Interviewer: The target is the addiction module toxin RelE from Dyadobacter: MTSHTSSNHCNDRIYCIEAFKKQVEKLRKNNSYKDIDEVLFQFLNNKSIDQFRTGTLLNKSLSHPYIKHDISGRGGYRLYYLAVIINECLYLAYIHPKTGTHGSQNTTHEARAAFYKLVAEAIETGALYQVKLASERLTFCLTLPK

The starting design is an 80-residue minibinder: NKNREKFQELIDLISKRSGRSREEIEKMLLEVIRKAKSPESAFAKFMSLLYKSIKDLKAEDIDEFQEGFDALLNYARENQ

A model of the two together, with the target as the first chain:
Amino acid sequence: MTSHTSSNHCNDRIYCIEAFKKQVEKLRKNNSYKDIDEVLFQFLNNKSIDQFRTGTLLNKSLSHPYIKHDISGRGGYRLYYLAVIINECLYLAYIHPKTGTHGSQNTTHEARAAFYKLVAEAIETGALYQVKLASERLTFCLTLPK
Amino acid sequence: NKNREKFQELIDLISKRSGRSREEIEKMLLEVIRKAKSPESAFAKFMSLLYKSIKDLKAEDIDEFQEGFDALLNYARENQ
Repeated sequence: MTSHTSSNHCNDRIYCIEAFKKQVEKLRKNNSYKDIDEVLFQFLNNKSIDQFRTGTLLNKSLSHPYIKHDISGRGGYRLYYLAVIINECLYLAYIHPKTGTHGSQNTTHEARAAFYKLVAEAIETGALYQVKLASERLTFCLTLPK
Repeated sequence: NKNREKFQELIDLISKRSGRSREEIEKMLLEVIRKAKSPESAFAKFMSLLYKSIKDLKAEDIDEFQEGFDALLNYARENQ
């Protein structure tokens, strides 16, 4: 675990809840969103915890910010995650395409009401996946309760 | 002290919303910190306390509770 060539990136400390994993897997199957892995890889790879603080803060927490972040270019995606600053780790909660939302849907409200709760529950029970970044792709490895 | 004031405001808010006494809520919040094995665990236990104590917890409440949680963490560190 200890490295003599220290890096400040979060690559080995990215986790997600099952709902996030299932949403990514669902989007992968849709031709309109086949770039989802490349977009997420580019956003997550080789980034420090401070770089993940730059989105829209959805709670008033400096130590455990819950963030909405728009990623990739035209059409892009909206990503929701909890950052735990002192441990320099991320808990990915949800993602959706920005252009696929029509009408009166309130995804920010659902993210604060449902997915935020699911992240807290997953951390408590250890029902998390580790997100591995390799070959411009994400893979998900179940982390069993500690 | 600013952290103490915000911690007291958190206690008041949870007490009001749960119907439990301020003393009971303060004890529960300090126990969250005492029992937590990591910052993530402290967060998760705090949220569990909120969901169990407040029947109709809404997304709009998150800002006030999370700001108070940050103050609780700082207060506990300063007094240990």

Where do they meet?

Designer: The binder's third and fourth helices cover a target helix bearing Arg112, Tyr116, Ala120 and Glu124, the strand residues Leu82 and Val84, and a loop around His64. Every structure and binding outcome here is computed, not measured.

Interviewer: The first step is S41Q+S48L. Binder Ser41 grazes target Ile123 and Glu124, while Ser48 has no steady contact. Would skipping it mean missing a better binder?

Designer: Yes, it is predicted to bind better and becomes the baseline. Gln41 stays peripheral, but Leu48 rests on target Ala120 and Glu124. That added nonpolar contact may help, though neither change is isolated.

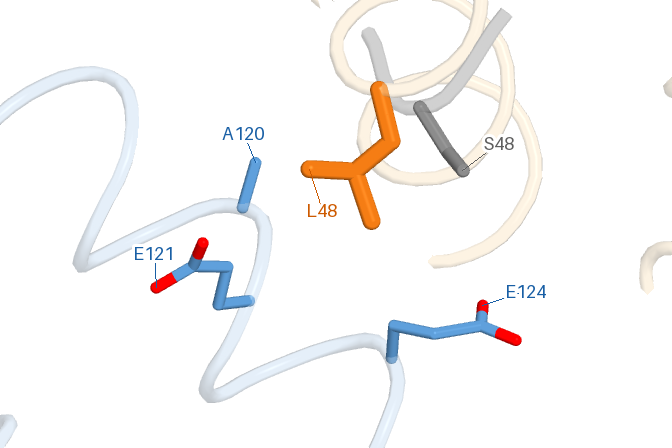
S48L beside target Ala120, Glu121 and Glu124, with the old side chain gray, the new one orange and target residues blue. Only one of the repeated predictions is pictured each time, with dashes for its possible hydrogen bonds; only those that persist from model to model count as bonds in the text.

Interviewer: Binder Gln66 lies against target Asn59, Lys60 and Ser61 and hydrogen-bonds to Tyr116. What is the effect of Q66R?

Designer: Strongly negative, by prediction, with no reliable pose. A long cation may be unwelcome near target Lys60.

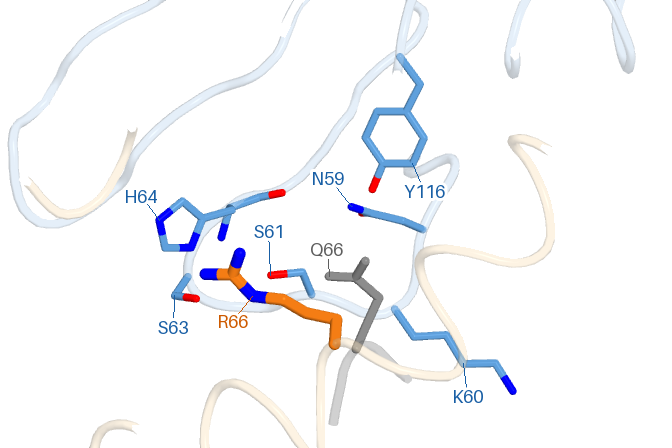
Q66R laid onto the earlier pose, near target Asn59, Lys60, Ser61 and Tyr116.

Interviewer: Binder Leu48 sits on target Ala120 and Glu124, and Phe69 brushes His64. How should L48F+F69I rank?

Designer: Far below the baseline in predicted binding. The model finds no convincing arrangement, so contacts cannot tell us which change is responsible.

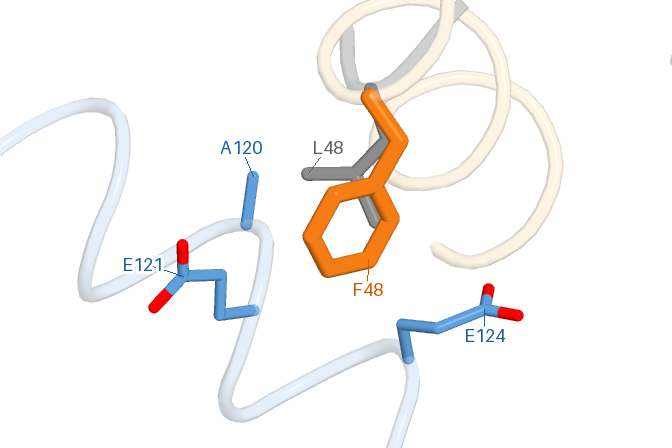
L48F near target Ala120, Glu121 and Glu124.

Interviewer: Binder Glu40 touches target Val84 and Ile123 and hydrogen-bonds to Asn87 and Tyr91, while Glu67 skims Lys60. Does E40G+E67K enhance affinity, reduce it or leave it alone?

Designer: It reduces predicted affinity. Gly40 gives up those hydrogen bonds, and Lys67 finds no steady partner. Glycine's flexibility or the reversed charge could also contribute.

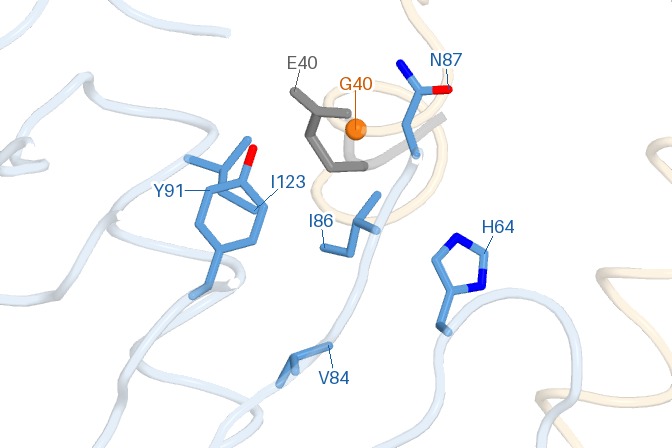
E40G near target Val84, Asn87, Tyr91 and Ile123.

Interviewer: Would ordering L48F alone, replacing the leucine on target Ala120 and Glu124, give me a better binder?

Designer: No, a much worse one is expected, again without a dependable pose. This change is enough by itself, perhaps because a rigid ring cannot fit where leucine does.

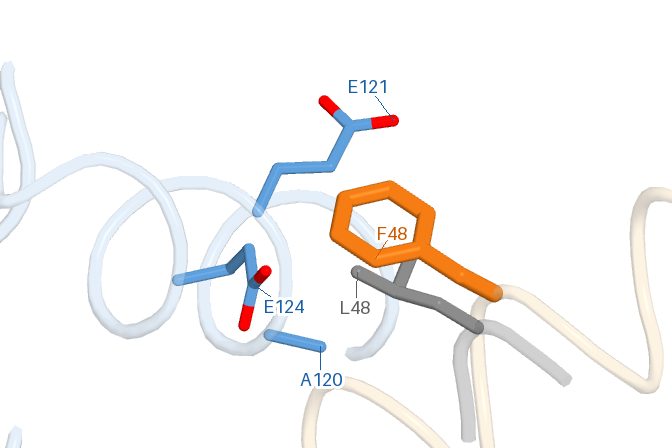
L48F as a single change, beside target Ala120, Glu121 and Glu124.

Interviewer: Binder Tyr51 leans on target Lys117 and hydrogen-bonds to the backbone of Ala113. How does Y51F fare?

Designer: Far better in the model, so it joins the baseline. Phe51 nestles against target Ala113, Tyr116 and Lys117. Burying a hydroxyl costs its interactions with water, and that hydrogen bond probably did not repay the cost.

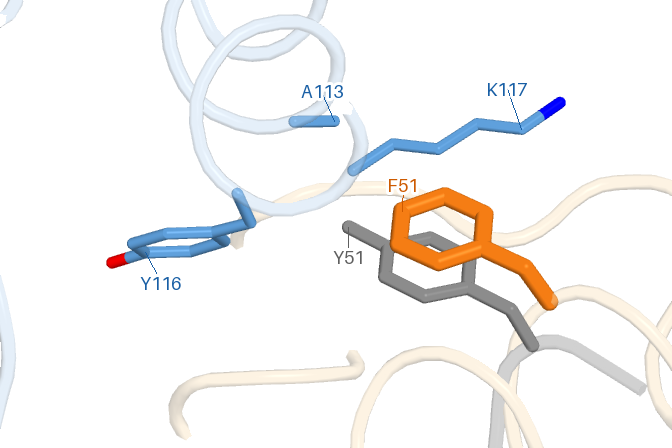
Y51F beside target Ala113, Tyr116 and Lys117.

Interviewer: Binder Ala44 contacts target Ala120 and Ile123, and Glu60 contacts His109. Would I miss anything by dropping A44S+E60L?

Designer: No, predicted binding falls sharply, even though Ser44 hydrogen-bonds to target Glu124 and Leu60 to the backbone of His109. A hydroxyl may suit that nonpolar spot poorly, or the lost acid may matter.

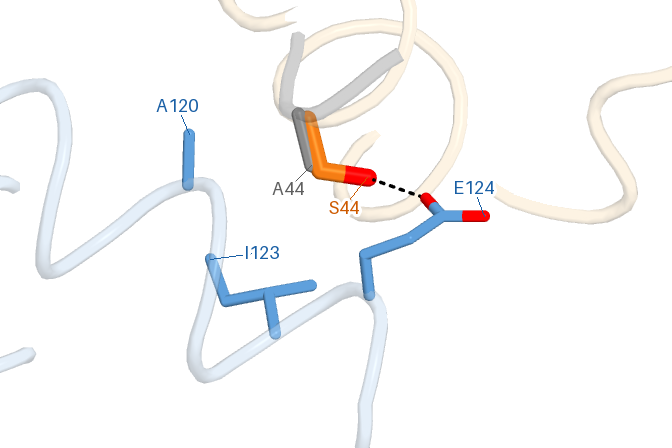
A44S beside target Ala120, Ile123 and Glu124.

Interviewer: Binder Lys45 forms a salt bridge with target Glu124, and Gln66 now rests on Ser61. What does K45R+Q66F do?

Designer: The predicted effect is positive, and both are carried forward. Arg45 keeps the bridge, Phe66 meets target His64 and Tyr116, and binder Asp63 gains hydrogen bonds to target Asn59 and Tyr116. Aromatic packing is a plausible reason, but the pair shares the credit.

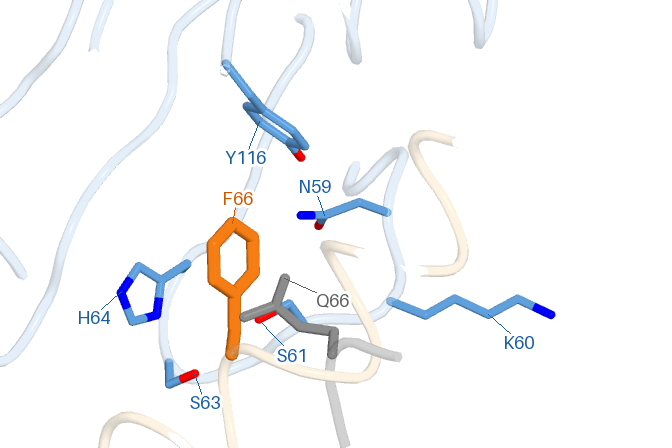
Q66F near target Ser61, His64 and Tyr116.

Interviewer: Binder Glu40 now only brushes target Asn87, Tyr91 and Ile123. Where does E40P rank?

Designer: About level in predicted binding, so the baseline stays. Pro40 is similarly peripheral, and proline is often tolerated near the start of a helix.

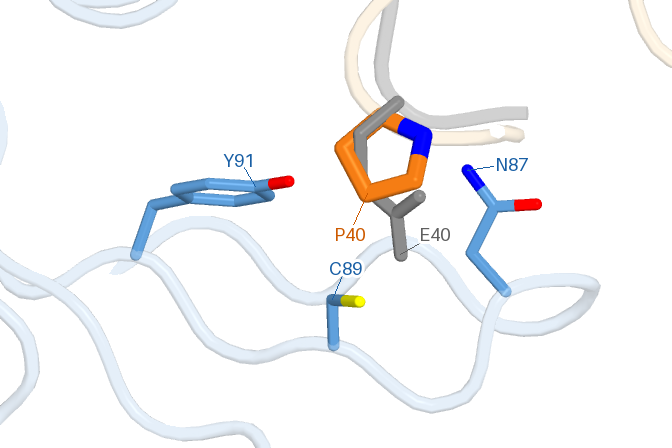
E40P near target Asn87, Cys89 and Tyr91.

Interviewer: How would you categorise E40P+F43A? Besides that lightly engaged glutamate, it replaces binder Phe43, which lies against target His64, Leu82 and Val84.

Designer: Strongly affinity-reducing, as modelled. Ala43 hardly reaches His64, and the binder shifts. Since E40P alone is neutral, the missing ring is the likely cause.

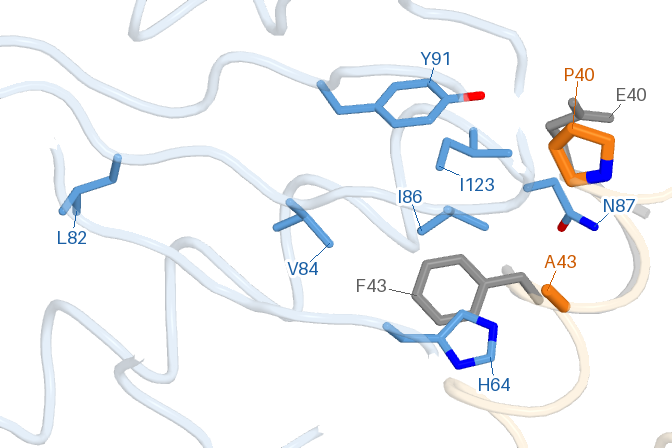
E40P+F43A near target His64, Leu82, Val84 and Asn87.

Interviewer: Is E40W+L48F worth ordering? Binder Glu40 is still at the fringe, and Leu48 still covers target Ala120 and Glu124.

Designer: No, expect much weaker binding, with no trustworthy pose. L48F does that unaided on an earlier baseline, so we learn little about tryptophan.

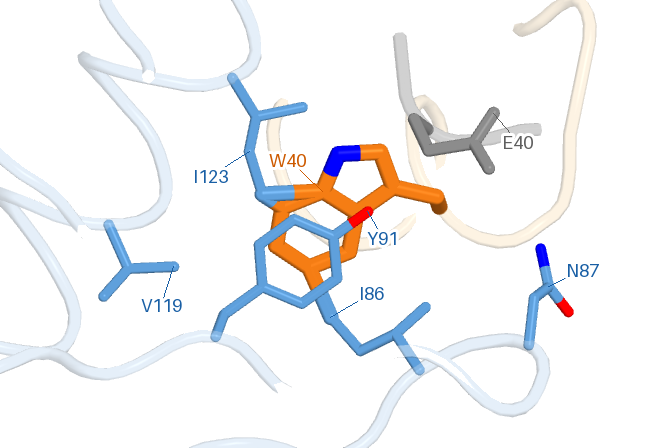
E40W near target Ile86, Asn87, Tyr91 and Ile123.

Interviewer: How does F43T+R45N compare? It replaces the binder's ring on target His64, Leu82 and Val84, and its salt bridge to Glu124.

Designer: Its predicted binding is far worse. Thr43 hydrogen-bonds to His64 but misses the strand residues, and Asn45 has no lasting contact. Both are probably too short for the old jobs.

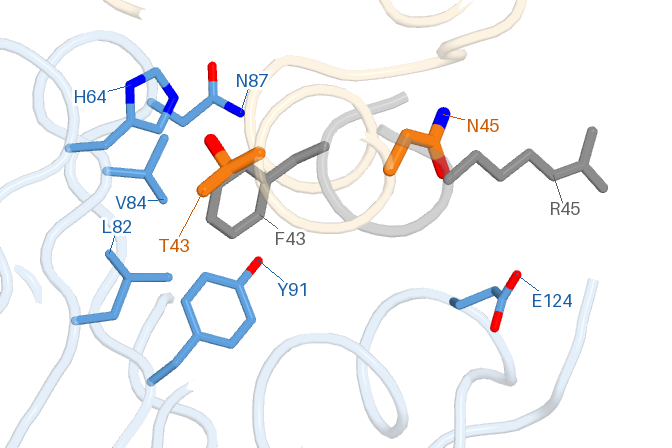
F43T+R45N near target His64, Leu82, Val84 and Glu124.

Interviewer: Binder Lys2, in the first helix, has no steady target contact. Would leaving out K2R cost me a better binder?

Designer: No, it should bind about the same by prediction, and it isn't kept. Arg2 also stays clear of the target and preserves the charge.

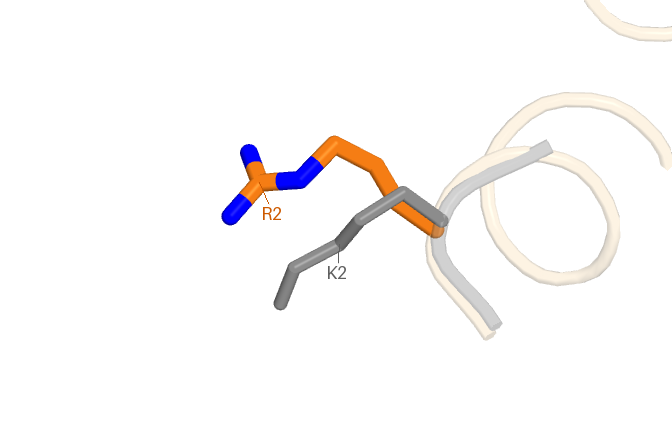
K2R, with no target residue close enough to draw.

Interviewer: Binder Pro39 lightly touches target Asn87, and Lys58 grazes Ala113. What is the effect of P39S+K58D?

Designer: Sharply negative in the prediction. Ser39 hydrogen-bonds to Asn87 and Asp58 remains marginal, while binder Phe43 leaves target Leu82 and Val84 for Ile86. Proline may help position that helix, though the charge reversal could matter too.

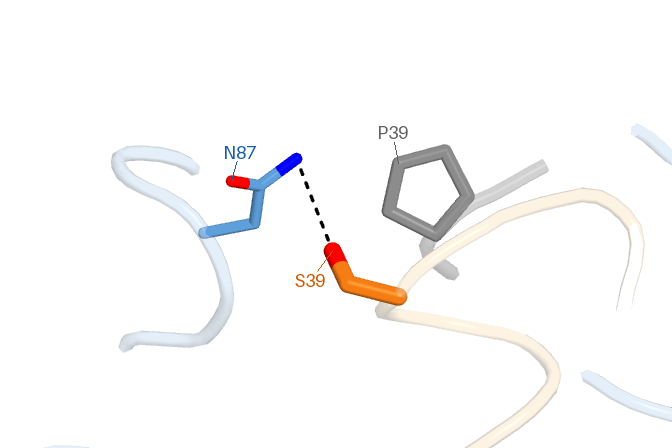
P39S beside target Asn87.

Interviewer: Binder Lys37 skims target Lys146, and Leu48 rests on Ala120 and Glu124. How does K37S+L48R rank?

Designer: Far below the baseline, as computed. Ser37 loses touch, and Arg48 reaches target Ala120, Ile123 and Glu124, but binder Arg45 loses its salt bridge. The neighbouring arginines may interfere with each other.

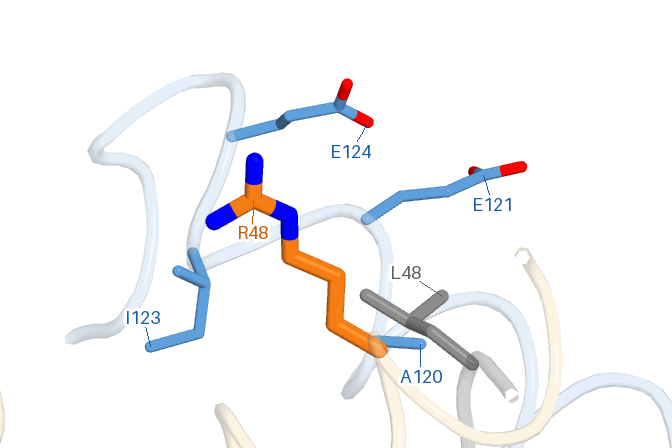
L48R near target Ala120, Ile123 and Glu124.

Interviewer: Binder Phe43 contacts target His64, Leu82 and Val84, and Leu48 contacts Ala120 and Glu124. Which category does F43H+L48Q fall into?

Designer: It greatly reduces predicted affinity, and no pose is credible. Both replacements are roughly the original size but more polar, suggesting that at least one position needs hydrophobicity.

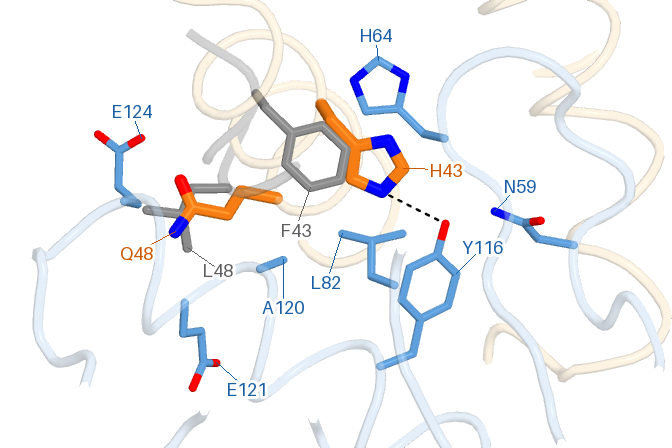
F43H+L48Q near target His64, Leu82, Ala120 and Glu124.

Interviewer: Binder Ala59 sits against target His109, Arg112 and Ala113. Would A59N give me a better binder?

Designer: No, the model expects a worse one. The asparagine hydrogen-bonds to the His109 backbone but loses Ala113, and binder Asp63 loses its hydrogen bonds to target Asn59 and Tyr116. The extra bulk probably disturbs a close fit.

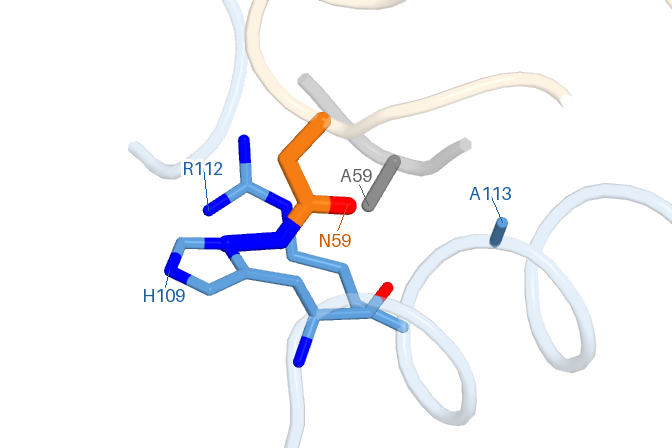
A59N near target His109, Arg112 and Ala113, with the old binder laid onto the new pose.

Interviewer: Binder Gln41 brushes target Ile123 and Glu124, and Glu60 hydrogen-bonds to His109. How does Q41S+E60K fare?

Designer: Much worse in predicted binding. Ser41 bonds to the backbone of target Lys146, but the binder's new lysine loses His109 and approaches Arg112, where like charges may repel. Binder Arg45 also loses its bridge, so the cause is uncertain.

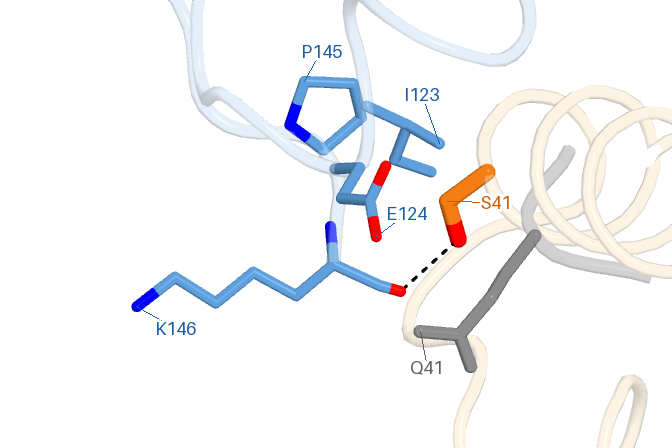
Q41S near target Ile123, Glu124 and Lys146.

Interviewer: Binder Asp63 bonds to target Asn59 and Tyr116 and pairs with Arg112, while Phe66 rests on His64 and Tyr116. Would dropping D63Y+F66Y mean missing an improvement?

Designer: No, predicted binding declines steeply. The pose moves, both tyrosines lie along the target loop around Asn59 and Lys60, and Tyr66 keeps Tyr116 but not His64. Losing the aspartate's polar network is a likely contributor.

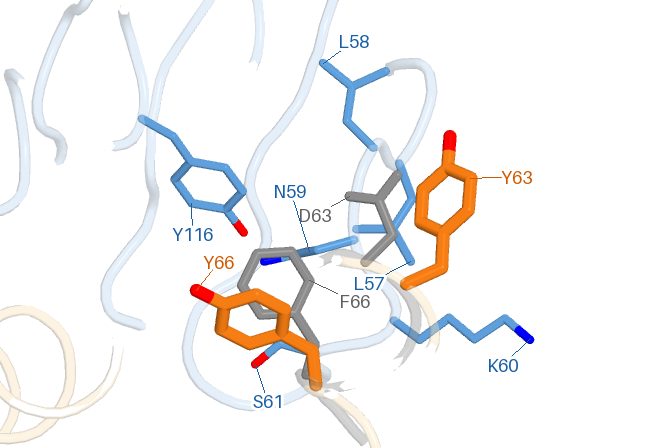
D63Y+F66Y near target Asn59, Lys60 and Tyr116, with the old binder laid onto the new pose.

Interviewer: Which design comes out best overall?

Designer: The one carrying S41Q+K45R+S48L+Y51F+Q66F, predicted to bind far better than the start through a confidently modelled interface: NKNREKFQELIDLISKRSGRSREEIEKMLLEVIRKAKSPEQAFARFMLLLFKSIKDLKAEDIDEFFEGFDALLNYARENQ

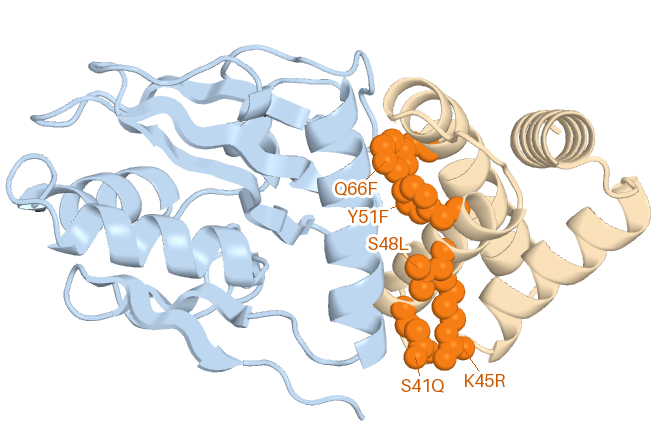
The final complex, with the target pale blue, the binder pale orange and side chains that differ from the start as orange spheres.

Interviewer: What does this target want from a binder?

Designer: The predictions favor a nonpolar core. That means binder Phe43 on target His64, Leu82 and Val84, Leu48 on Ala120, Phe51 on Lys117, and Phe66 on His64 and Tyr116. Small alanines suit binder positions 44 and 59, close against the target helix.

Around that core, they favor complementary polar partners: binder Arg45 for target Glu124, Glu60 for His109, and Asp63 for Arg112, Asn59 and Tyr116. Binder positions 2 and 40 allow some variation.

Single changes argue against phenylalanine at 48, tyrosine at 51, asparagine at 59 and arginine at 66. Paired changes, with less certainty, argue against shrinking Phe43, making 43, 44 or 48 polar, or removing Pro39 or the charged partners. Above all, the predictions favor preserving the packing and salt bridges, since several variants gain a hydrogen bond and still rank lower.